The target is a Nudix hydrolase domain-containing protein. Its site is a stretch of β-sheet bordered by loops and by a helix with exposed glutamates.

The target sequence: MQFLYISMVIASNAIILKDKEILLVKRSDYTKAFPKCWACPGGRADEGETPEQAVERELKEEINLDFKPTKLFATGKWKDRDLYRFLGQWSGDIKLQEEELTEYDWFSYEDAVKLDLAFDYREIIERLRKEGLI

The starting binder, a helical minibinder of 94 residues: NNEKDIAEILKKLSPEEAKEFLKTLAELKKKLPKEIKEIIEIAKKSIKLGYNPLNTLQMLLVLANYGGKEAVEEFSKILDKQVEELEEKQKAKQ

Predicted structure:
Amino acid sequence: MQFLYISMVIASNAIILKDKEILLVKRSDYTKAFPKCWACPGGRADEGETPEQAVERELKEEINLDFKPTKLFATGKWKDRDLYRFLGQWSGDIKLQEEELTEYDWFSYEDAVKLDLAFDYREIIERLRKEGLI
Amino acid sequence: NNEKDIAEILKKLSPEEAKEFLKTLAELKKKLPKEIKEIIEIAKKSIKLGYNPLNTLQMLLVLANYGGKEAVEEFSKILDKQVEELEEKQKAKQ
């Protein structure tokens, strides 16, 4: 069964919270999936990475944050992708460092639910609200 | 010995995390009873690499549900390589 589980795409993202707001990043016009939509920062795992390692690398590469995942908050599936969303500790100064991301901002729950949200992020945001995290 | 290893892992977790670890381990045992020793070893390796073993078991449960023991074995190979790299770095500092 080597081909089936090797062909599964692992994507890992960080749920970054500050003062009951969530950090979201806006995808570029030119991405094939969810152009101009908002998502948590993160991305696909490289060969030889676990989901936790992928999110650590992606946050440093995409937005210049040192992120340490502490809790697997949610898992999901989108087409052939297994999705892993981590809460964690973070430090550093946000700096967009990849062309695929055009904006970032902090959103309250009320503002986040009005956005064009990628993947399953509406469900993630509703769960964060239900648990009192935003 | 699995029981001893489990006890050592639980000492590193909060009471709430420890409860969830045992619940997740029980689910993995139902799914992959023959692989429980390997699963516990994976959790030990992830601790060595600085990761939370509860997250590790939760990720393994997702992988087992879709790829069975083969997905768990692939995850183990990833961690083996990274533990080897860590140990080589530690040796080079000596």
């Amino acid at each position: 069964m080597q081909f089936l589980y090797i062909s599964m795409v692992i994507a890992s993202n960080a749920i970054i919270l500050k003062d009951k707001e969530i950090l979201l990043v806006k995808r570029s016009d030119y991405t094939k999936a969810f152009p101009k939509c908002w998502a948590c920062p993160g991305g696909r795992a490289d060969e030889g990475e676990t989901p936790e390692q992928a999110v650590e690398r992606e946050l440093k590469e995409e937005i210049n944050l040192d992120f340490k995942p502490t809790k697997l908050f949610a898992t999901g599936k989108w087409k052939d992708r297994d999705l892993y969303r981590f809460l964690g500790q973070w430090s550093g100064d946000i700096k967009l460092q990849e062309e695929e991301l055009t904006e970032y901002d902090w959103f309250s729950y009320e503002d986040a639910v009005k956005l064009d949200l990628a993947f399953d992020y509406r469900e993630i945001i509703e769960r964060l609200r239900k648990e009192g995290l935003i | 010995n699995n029981e001893k290893d489990i006890a050592e892992i639980l000492k590193k977790l909060s009471p709430e995390e420890a409860k969830e670890f045992l619940k997740t381990l029980a689910e993995l045992k139902k799914k992959l009873p023959k692989e429980i020793k390997e699963i516990i070893e994976i959790a030990k390796k992830s601790i060595k690499l600085g990761y939370n073993p509860l997250n590790t078991l939760q990720m393994l449960l997702v992988l087992a549900n879709y790829g069975g023991k083969e997905a768990v074995e692939e995850f183990s190979k990833i961690l083996d390589k990274q533990v080897e790299e860590l140990e080589e770095k530690q040796k080079a500092k000596q």

The binder lays helix 4 against the sheet, while the preceding loop meets the target's helix and helix 5 reaches the loop around target G48. All structures and binding effects described here are computed, and none has been measured. Residues belong to the binder unless marked as the target's.

Round 1 tries Y51R+I78N. Loop residue Y51 rests against target E52, Q53 and E56, hydrogen-bonding to the last, and I78 in helix 5 touches target G48. Carrying these edits, the binder is predicted to interact far more weakly than the start, which remains the running best. No reliable binding mode emerges, and either edit could be responsible.

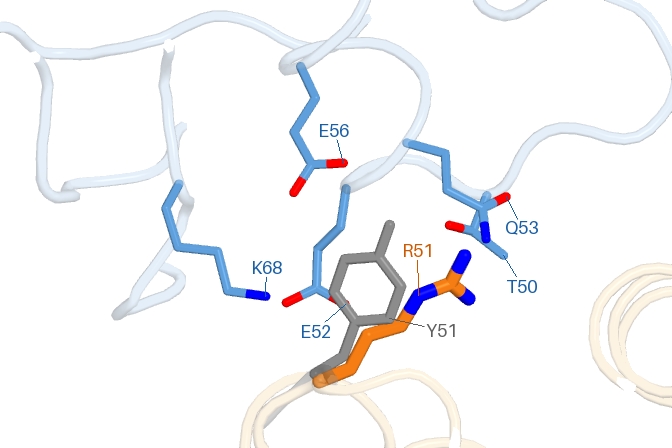
Y51R laid onto the earlier pose, with the old side chain gray, the new one orange, and target T50, E52, Q53, E56 and K68 blue. Each close-up shows one of several predicted models, with close polar atoms joined by dashes; a bond that most other predictions lack is treated as absent in the text.

Round 2 replaces the same tyrosine on its own, with Y51K. Here's the deal with this variant: it is modelled to bind far worse, with no dependable placement. A lysine might look suited to the target's glutamates, but charge apparently cannot replace the ring's packing and hydrogen bond here.

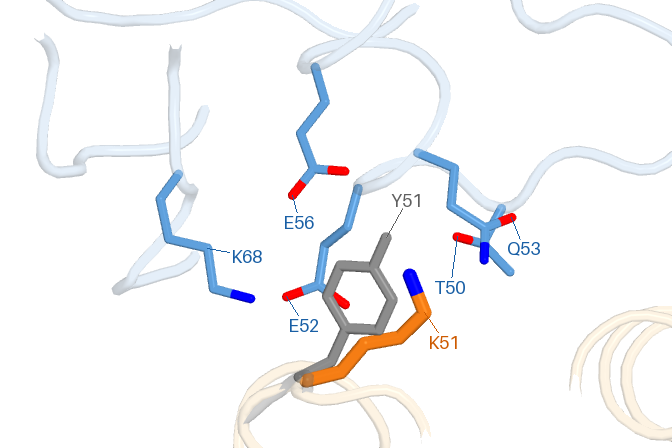
Y51K laid onto the earlier pose, beside target E52, Q53 and E56.

Round 3 is V62A+E74M. V62 in helix 4 leans on target T75, while E74 in helix 5 has no regular partner. For this pair, predicted binding is far lower, and the complex is poorly defined. Trimming the valine plausibly removes support over the sheet, though E74M may also contribute.

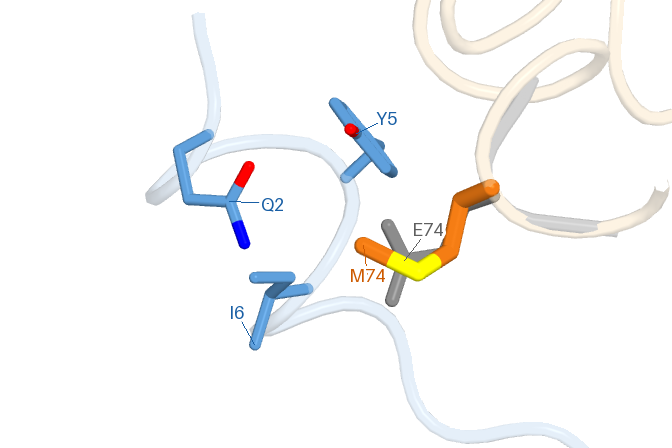
E74M laid onto the earlier pose, near target Q2, Y5 and I6.

Round 4 tries N55F in helix 4. The asparagine hydrogen-bonds to target E52 and the backbone of target T70 and L72, and packs against target K71 and L72. It would seem that N55F leaves computed affinity much lower. The binder finds no convincing position, probably because a bulky ring cannot satisfy the backbone groups along that strand.

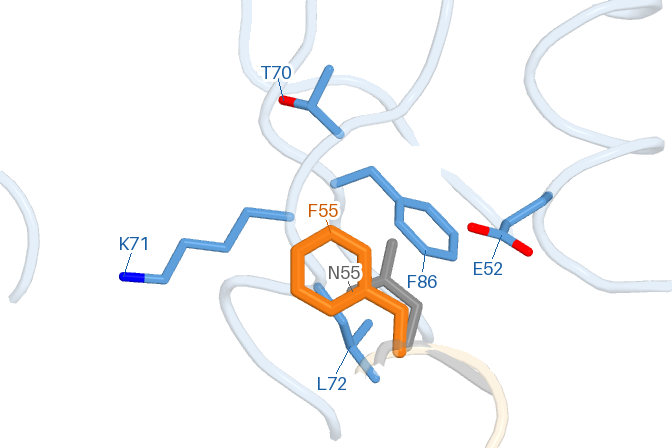
N55F laid onto the earlier pose, among target E52, T70, K71, L72 and F86.

Round 5 makes A71Y, at a helix 5 alanine with no lasting target contact. According to the prediction, this variant binds better than the running best, and it is carried forward. The ring reaches target L4 and M8, and E70 also meets target L4, although N55 stops packing against target L72. Covering the target's hydrophobic N-terminal residues is the likely benefit.

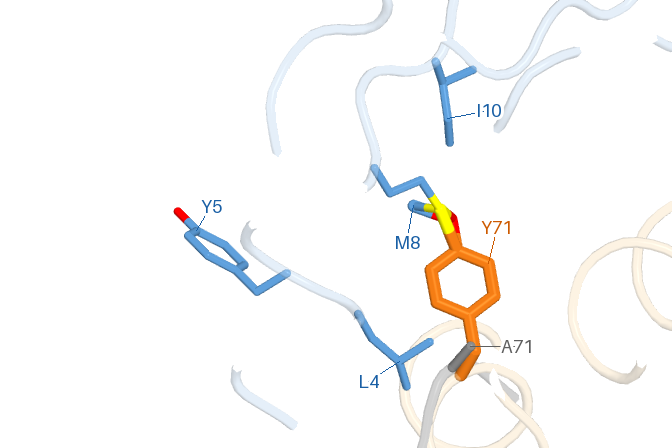
A71Y with target L4, Y5, M8 and I10.

Round 6 tries E85K, farther along helix 5, where the glutamate has no steady partner on the target. Carrying E85K, the binder forms a far weaker predicted interaction than the running best. Its placement becomes uncertain, which the contacts do not explain.

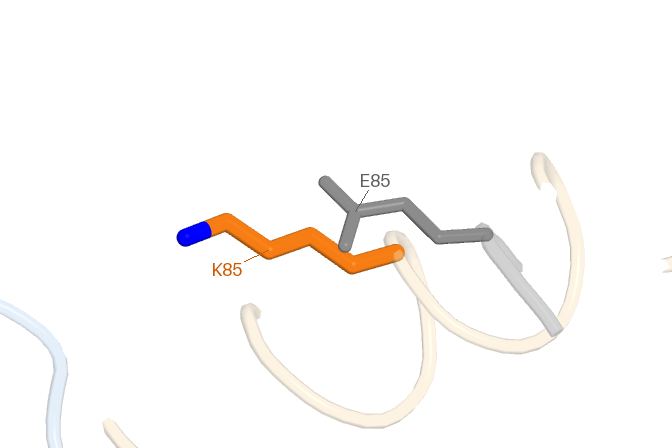
E85K, with no target residue near enough to draw.

Round 7 combines V62H+E85K, changing that glutamate and the valine over target T75. This variant is predicted to bind far better, and it becomes the running best. H62 hydrogen-bonds to target T75 and D82 and also packs against target G76 and Y84, while K85 stays out of the interface. Elsewhere, L63 gains target M8 and Y51 loses its bond to target E56. Only V62H separates this design from that of round 6, so the gain points to histidine, whose ring presumably suits a patch that is both polar and aromatic.

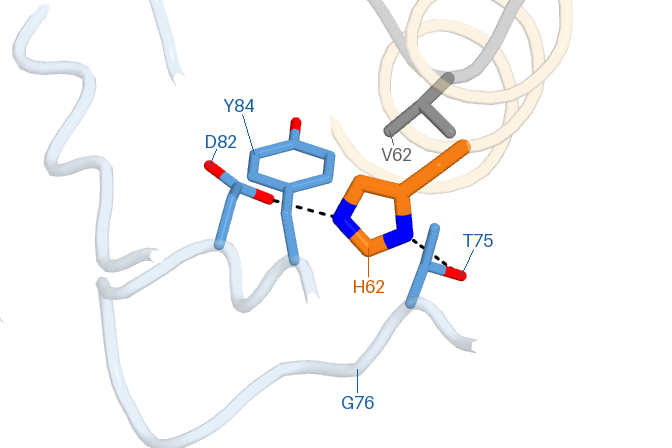
V62H with target T75, G76, D82 and Y84.

Round 8 is M59Y+E74Q+F75L. M59 in helix 4 sits against target P51 and Y84, E74 now touches target I6 and M8, and F75 in helix 5 meets target P51. For this set, modelled binding is far lower. Y59 keeps the methionine's partners and adds a hydrogen bond to target E52, but the binder shifts, and Q74, L75 and I78 lose their hold. The new bond seems poor compensation for loosening helix 5, whichever edit causes that.

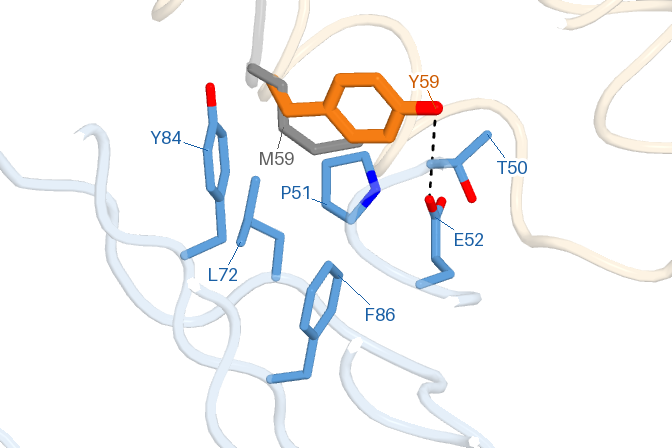
M59Y among target P51, E52, L72, Y84 and F86.

Round 9 tries N55D+Y66T+Y71F. N55 bonds to the backbone of target T70 and L72, Y66 in helix 4 lies against target K77, and Y71 covers target I6 and M8. These edits appear to leave predicted affinity much lower. T66 gains a bond to target D82 and F71 keeps its packing, but D55 loses the bond to target T70, and H62 the one to target T75. Aspartate lacks asparagine's donor group, which may matter, although no edit is isolated.

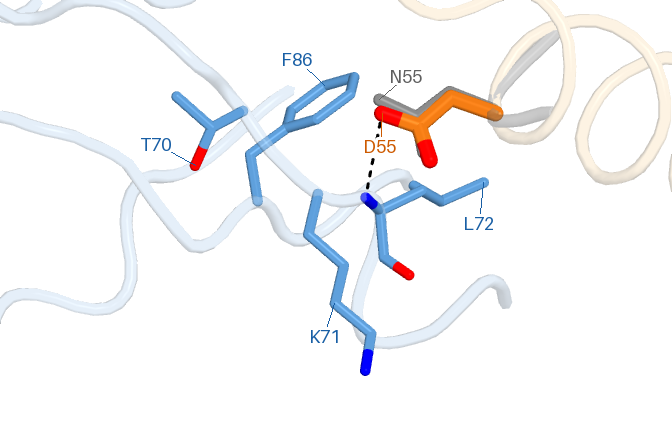
N55D beside target T70, K71, L72 and F86.

Round 10 makes Y51E+E74R. In the running best, Y51 touches target E52, and E74 touches target I6 and M8. According to the prediction, the variant binds worse. E51 hydrogen-bonds to target T50 but sits close to the like charge of target E52, while R74 bonds to the backbone of target I6 and stays against target M8. The cost could come from repulsion, from replacing E74, or both.

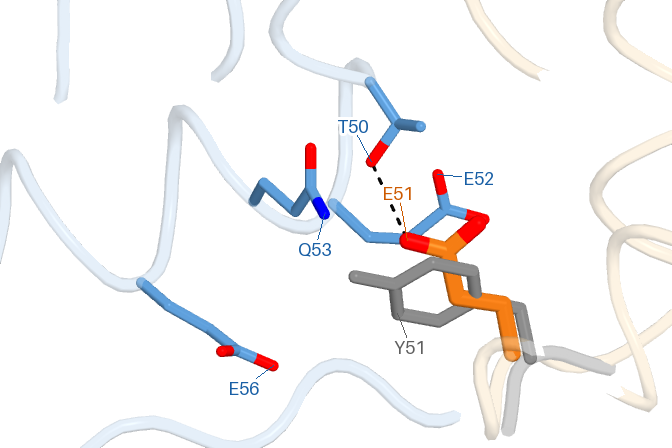
Y51E with target T50, E52, Q53 and E56.

Round 11 changes that glutamate alone, with E74Y. Carrying it, the binder forms a weaker computed interaction than the running best. Y74 keeps target M8 but loses target I6, and Y51 recovers its bond to target E56 without rescuing the design. Glutamate seems to fit beside this target loop better than a large ring does.

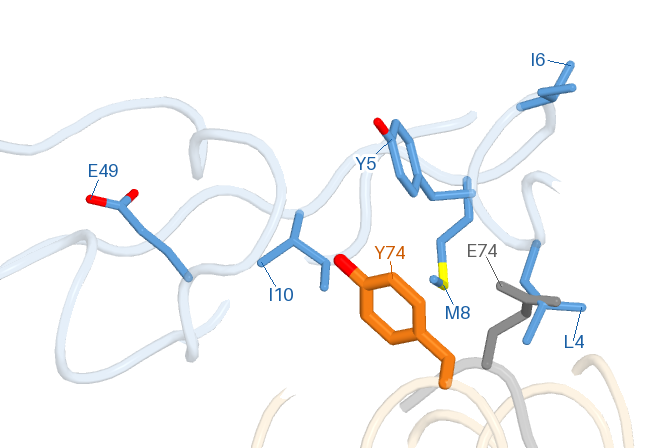
E74Y near target L4, Y5, I6 and M8.

Round 12 is Y51R+M59Y+L63I. Y51 contacts target E52, M59 contacts target P51 and Y84, and L63 in helix 4 contacts target M8. Here the variant is expected to bind far worse, and no trustworthy complex forms. Y51R and M59Y have each appeared in a poor combination already, which makes them suspects without settling the cause.

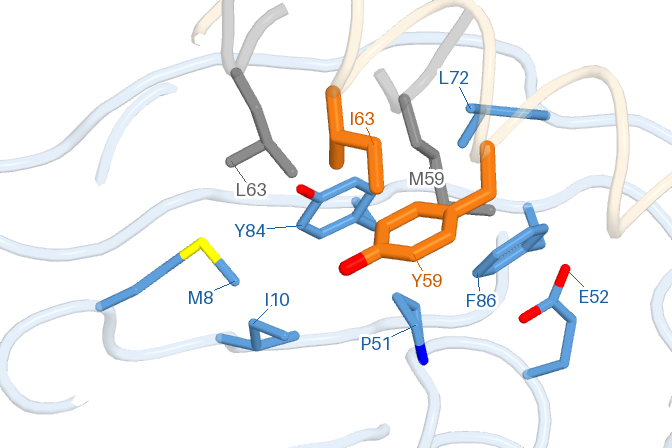
M59Y and L63I with target M8, P51, E52 and Y84.

Round 13 tries I9L+L63R+Y66F. I9 in helix 1 has no regular target contact, L63 touches target M8, and Y66 touches target K77. For this combination, predicted binding is lower. R63 forms a salt bridge with target D82, F66 stays on target K77, and L9 remains uninvolved. Meanwhile E70 and E74 lose contacts with the target's N-terminal loop, which may outweigh the new charge pair.

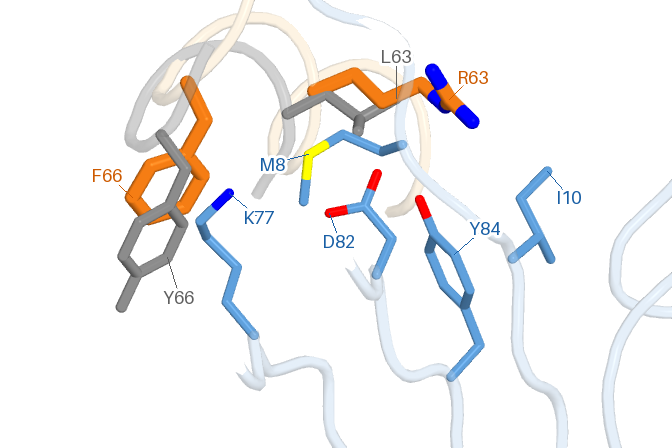
L63R and Y66F with target M8, K77, D82 and Y84.

Round 14 tries L63R+Y71A+L79V. L63 touches target M8, Y71 covers target I6 and M8, and L79 in helix 5 only grazes target T50. It would seem that these edits leave modelled affinity higher, and all are carried forward. R63 pairs with target D82 and hydrogen-bonds to target Y84, A71 sits against target Y5, and V79 remains marginal. Y51 also regains its bond to target E56.

Unlike round 13, this design keeps the Y66 hydroxyl, which bonds to target D82. The return to alanine may also make room for target Y5, which E70 and E74 now contact. Tyrosine helped at position 71 earlier, so the preference probably depends on its surroundings, and the credit belongs to the set.

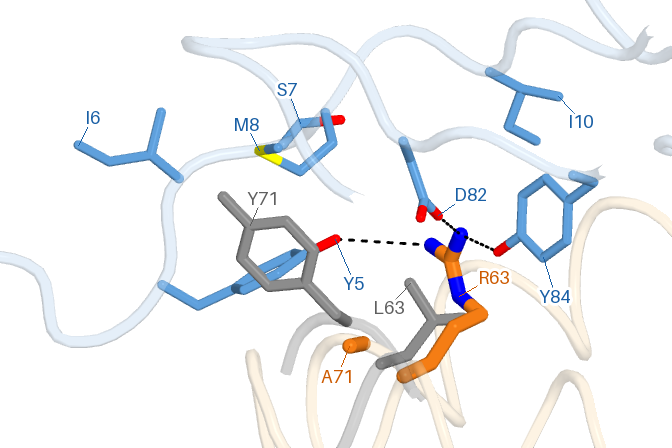
L63R and Y71A with target Y5, I6, M8, D82 and Y84.

Round 15 makes Y51E+N55S. Y51 lies along target E52, Q53 and E56, and N55 bonds to the backbone of target T70 and L72. According to the prediction, the variant binds about as well as the running best, which stays unchanged. E51 again bonds to target T50 close to target E52, and S55 keeps only the bond to target L72. A new backbone bond from N52 to target E52, and M59 packing against target F86, may offset the losses.

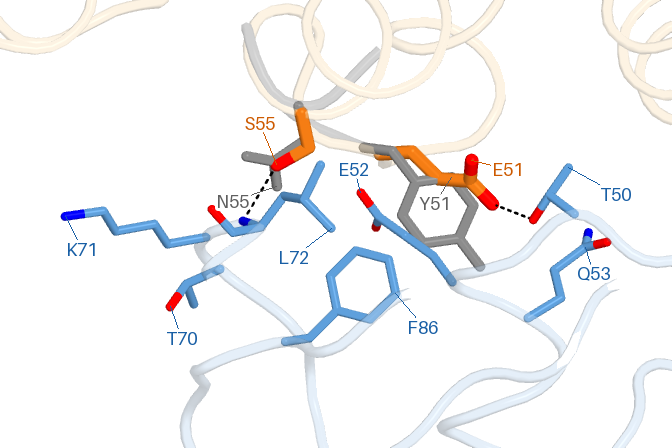
Y51E and N55S with target T50, E52, T70, K71 and L72.

Round 16 tries A71V, at the alanine that rests on target Y5. Carrying A71V, the binder forms a weaker predicted interaction than the running best. The valine makes no stable contact, R63 loses its bond to target Y84, and Y66 loses target M8 and its bond to target D82. Since both alanine and tyrosine have served here, the trouble may be valine's branching close to the backbone more than its size.

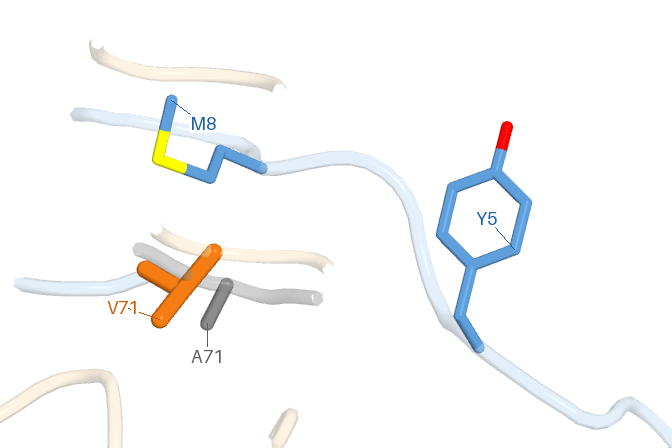
A71V beside target Y5 and M8.

Round 17 is M59Q+H62V+E74M. M59 nestles among target P51, L72 and Y84, H62 bonds to target T75 and D82, and E74 bonds to target Y5 and S7. This variant is computed to bind far worse, with no well-defined placement. The edits put a polar group on a hydrophobic patch and remove hydrogen-bonding side chains, and any of these changes could contribute.

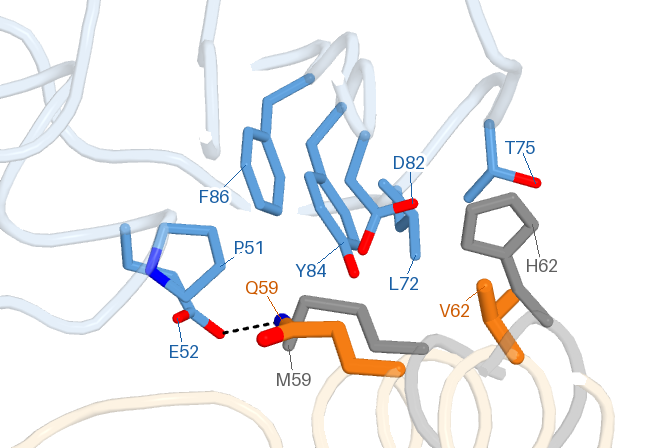
M59Q and H62V with target P51, L72, T75, D82 and Y84.

The best design overall is that of round 14, which differs from the start by V62H+L63R+L79V+E85K. It is predicted to bind far better than the start, with a confidently modelled interface.

Its sequence: NNEKDIAEILKKLSPEEAKEFLKTLAELKKKLPKEIKEIIEIAKKSIKLGYNPLNTLQMLLHRANYGGKEAVEEFSKIVDKQVEKLEEKQKAKQ

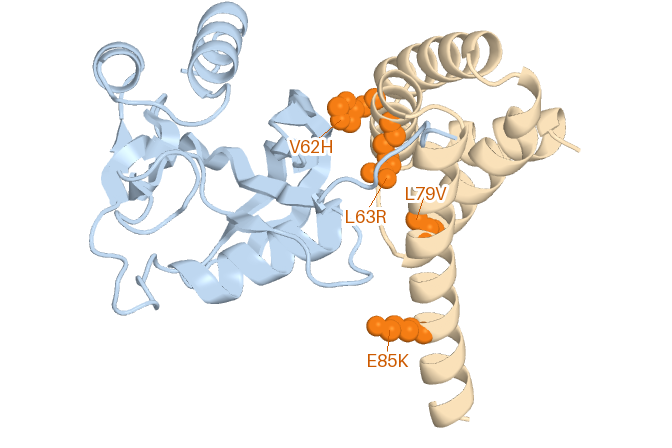
The whole final complex, with the target pale blue, the binder pale orange, and side chains that differ from the start as orange spheres.

The predictions favor a binder whose helix 4 matches the mixed chemistry of the target's sheet. The clearest preference is histidine at 62, packing on the strands and hydrogen-bonding to target T75 and D82. Arginine at 63 and tyrosine at 66 extend that network around target D82, although the arginine is favored only in combination. Position 59 appears to suit a flexible hydrophobic residue such as methionine, between target P51, L72 and Y84. Position 55 suits a small polar side chain that can bond to the strand backbone.

At the edges, the predictions favor tyrosine at 51 against the target's acidic helix, though Y51E+N55S is tolerated. On helix 5 they favor glutamate at 74 and, in the best design's setting, alanine at 71 beside target Y5, with F75, I78 and Q82 holding the stretch from target G48 to Q53. They disfavor a positive charge at 51, an aromatic ring at 55 or 74, and valine at 71. Every combination that replaces M59 also fares poorly, and an added hydrogen bond or salt bridge is not enough in variants where helix 5 loses its contacts.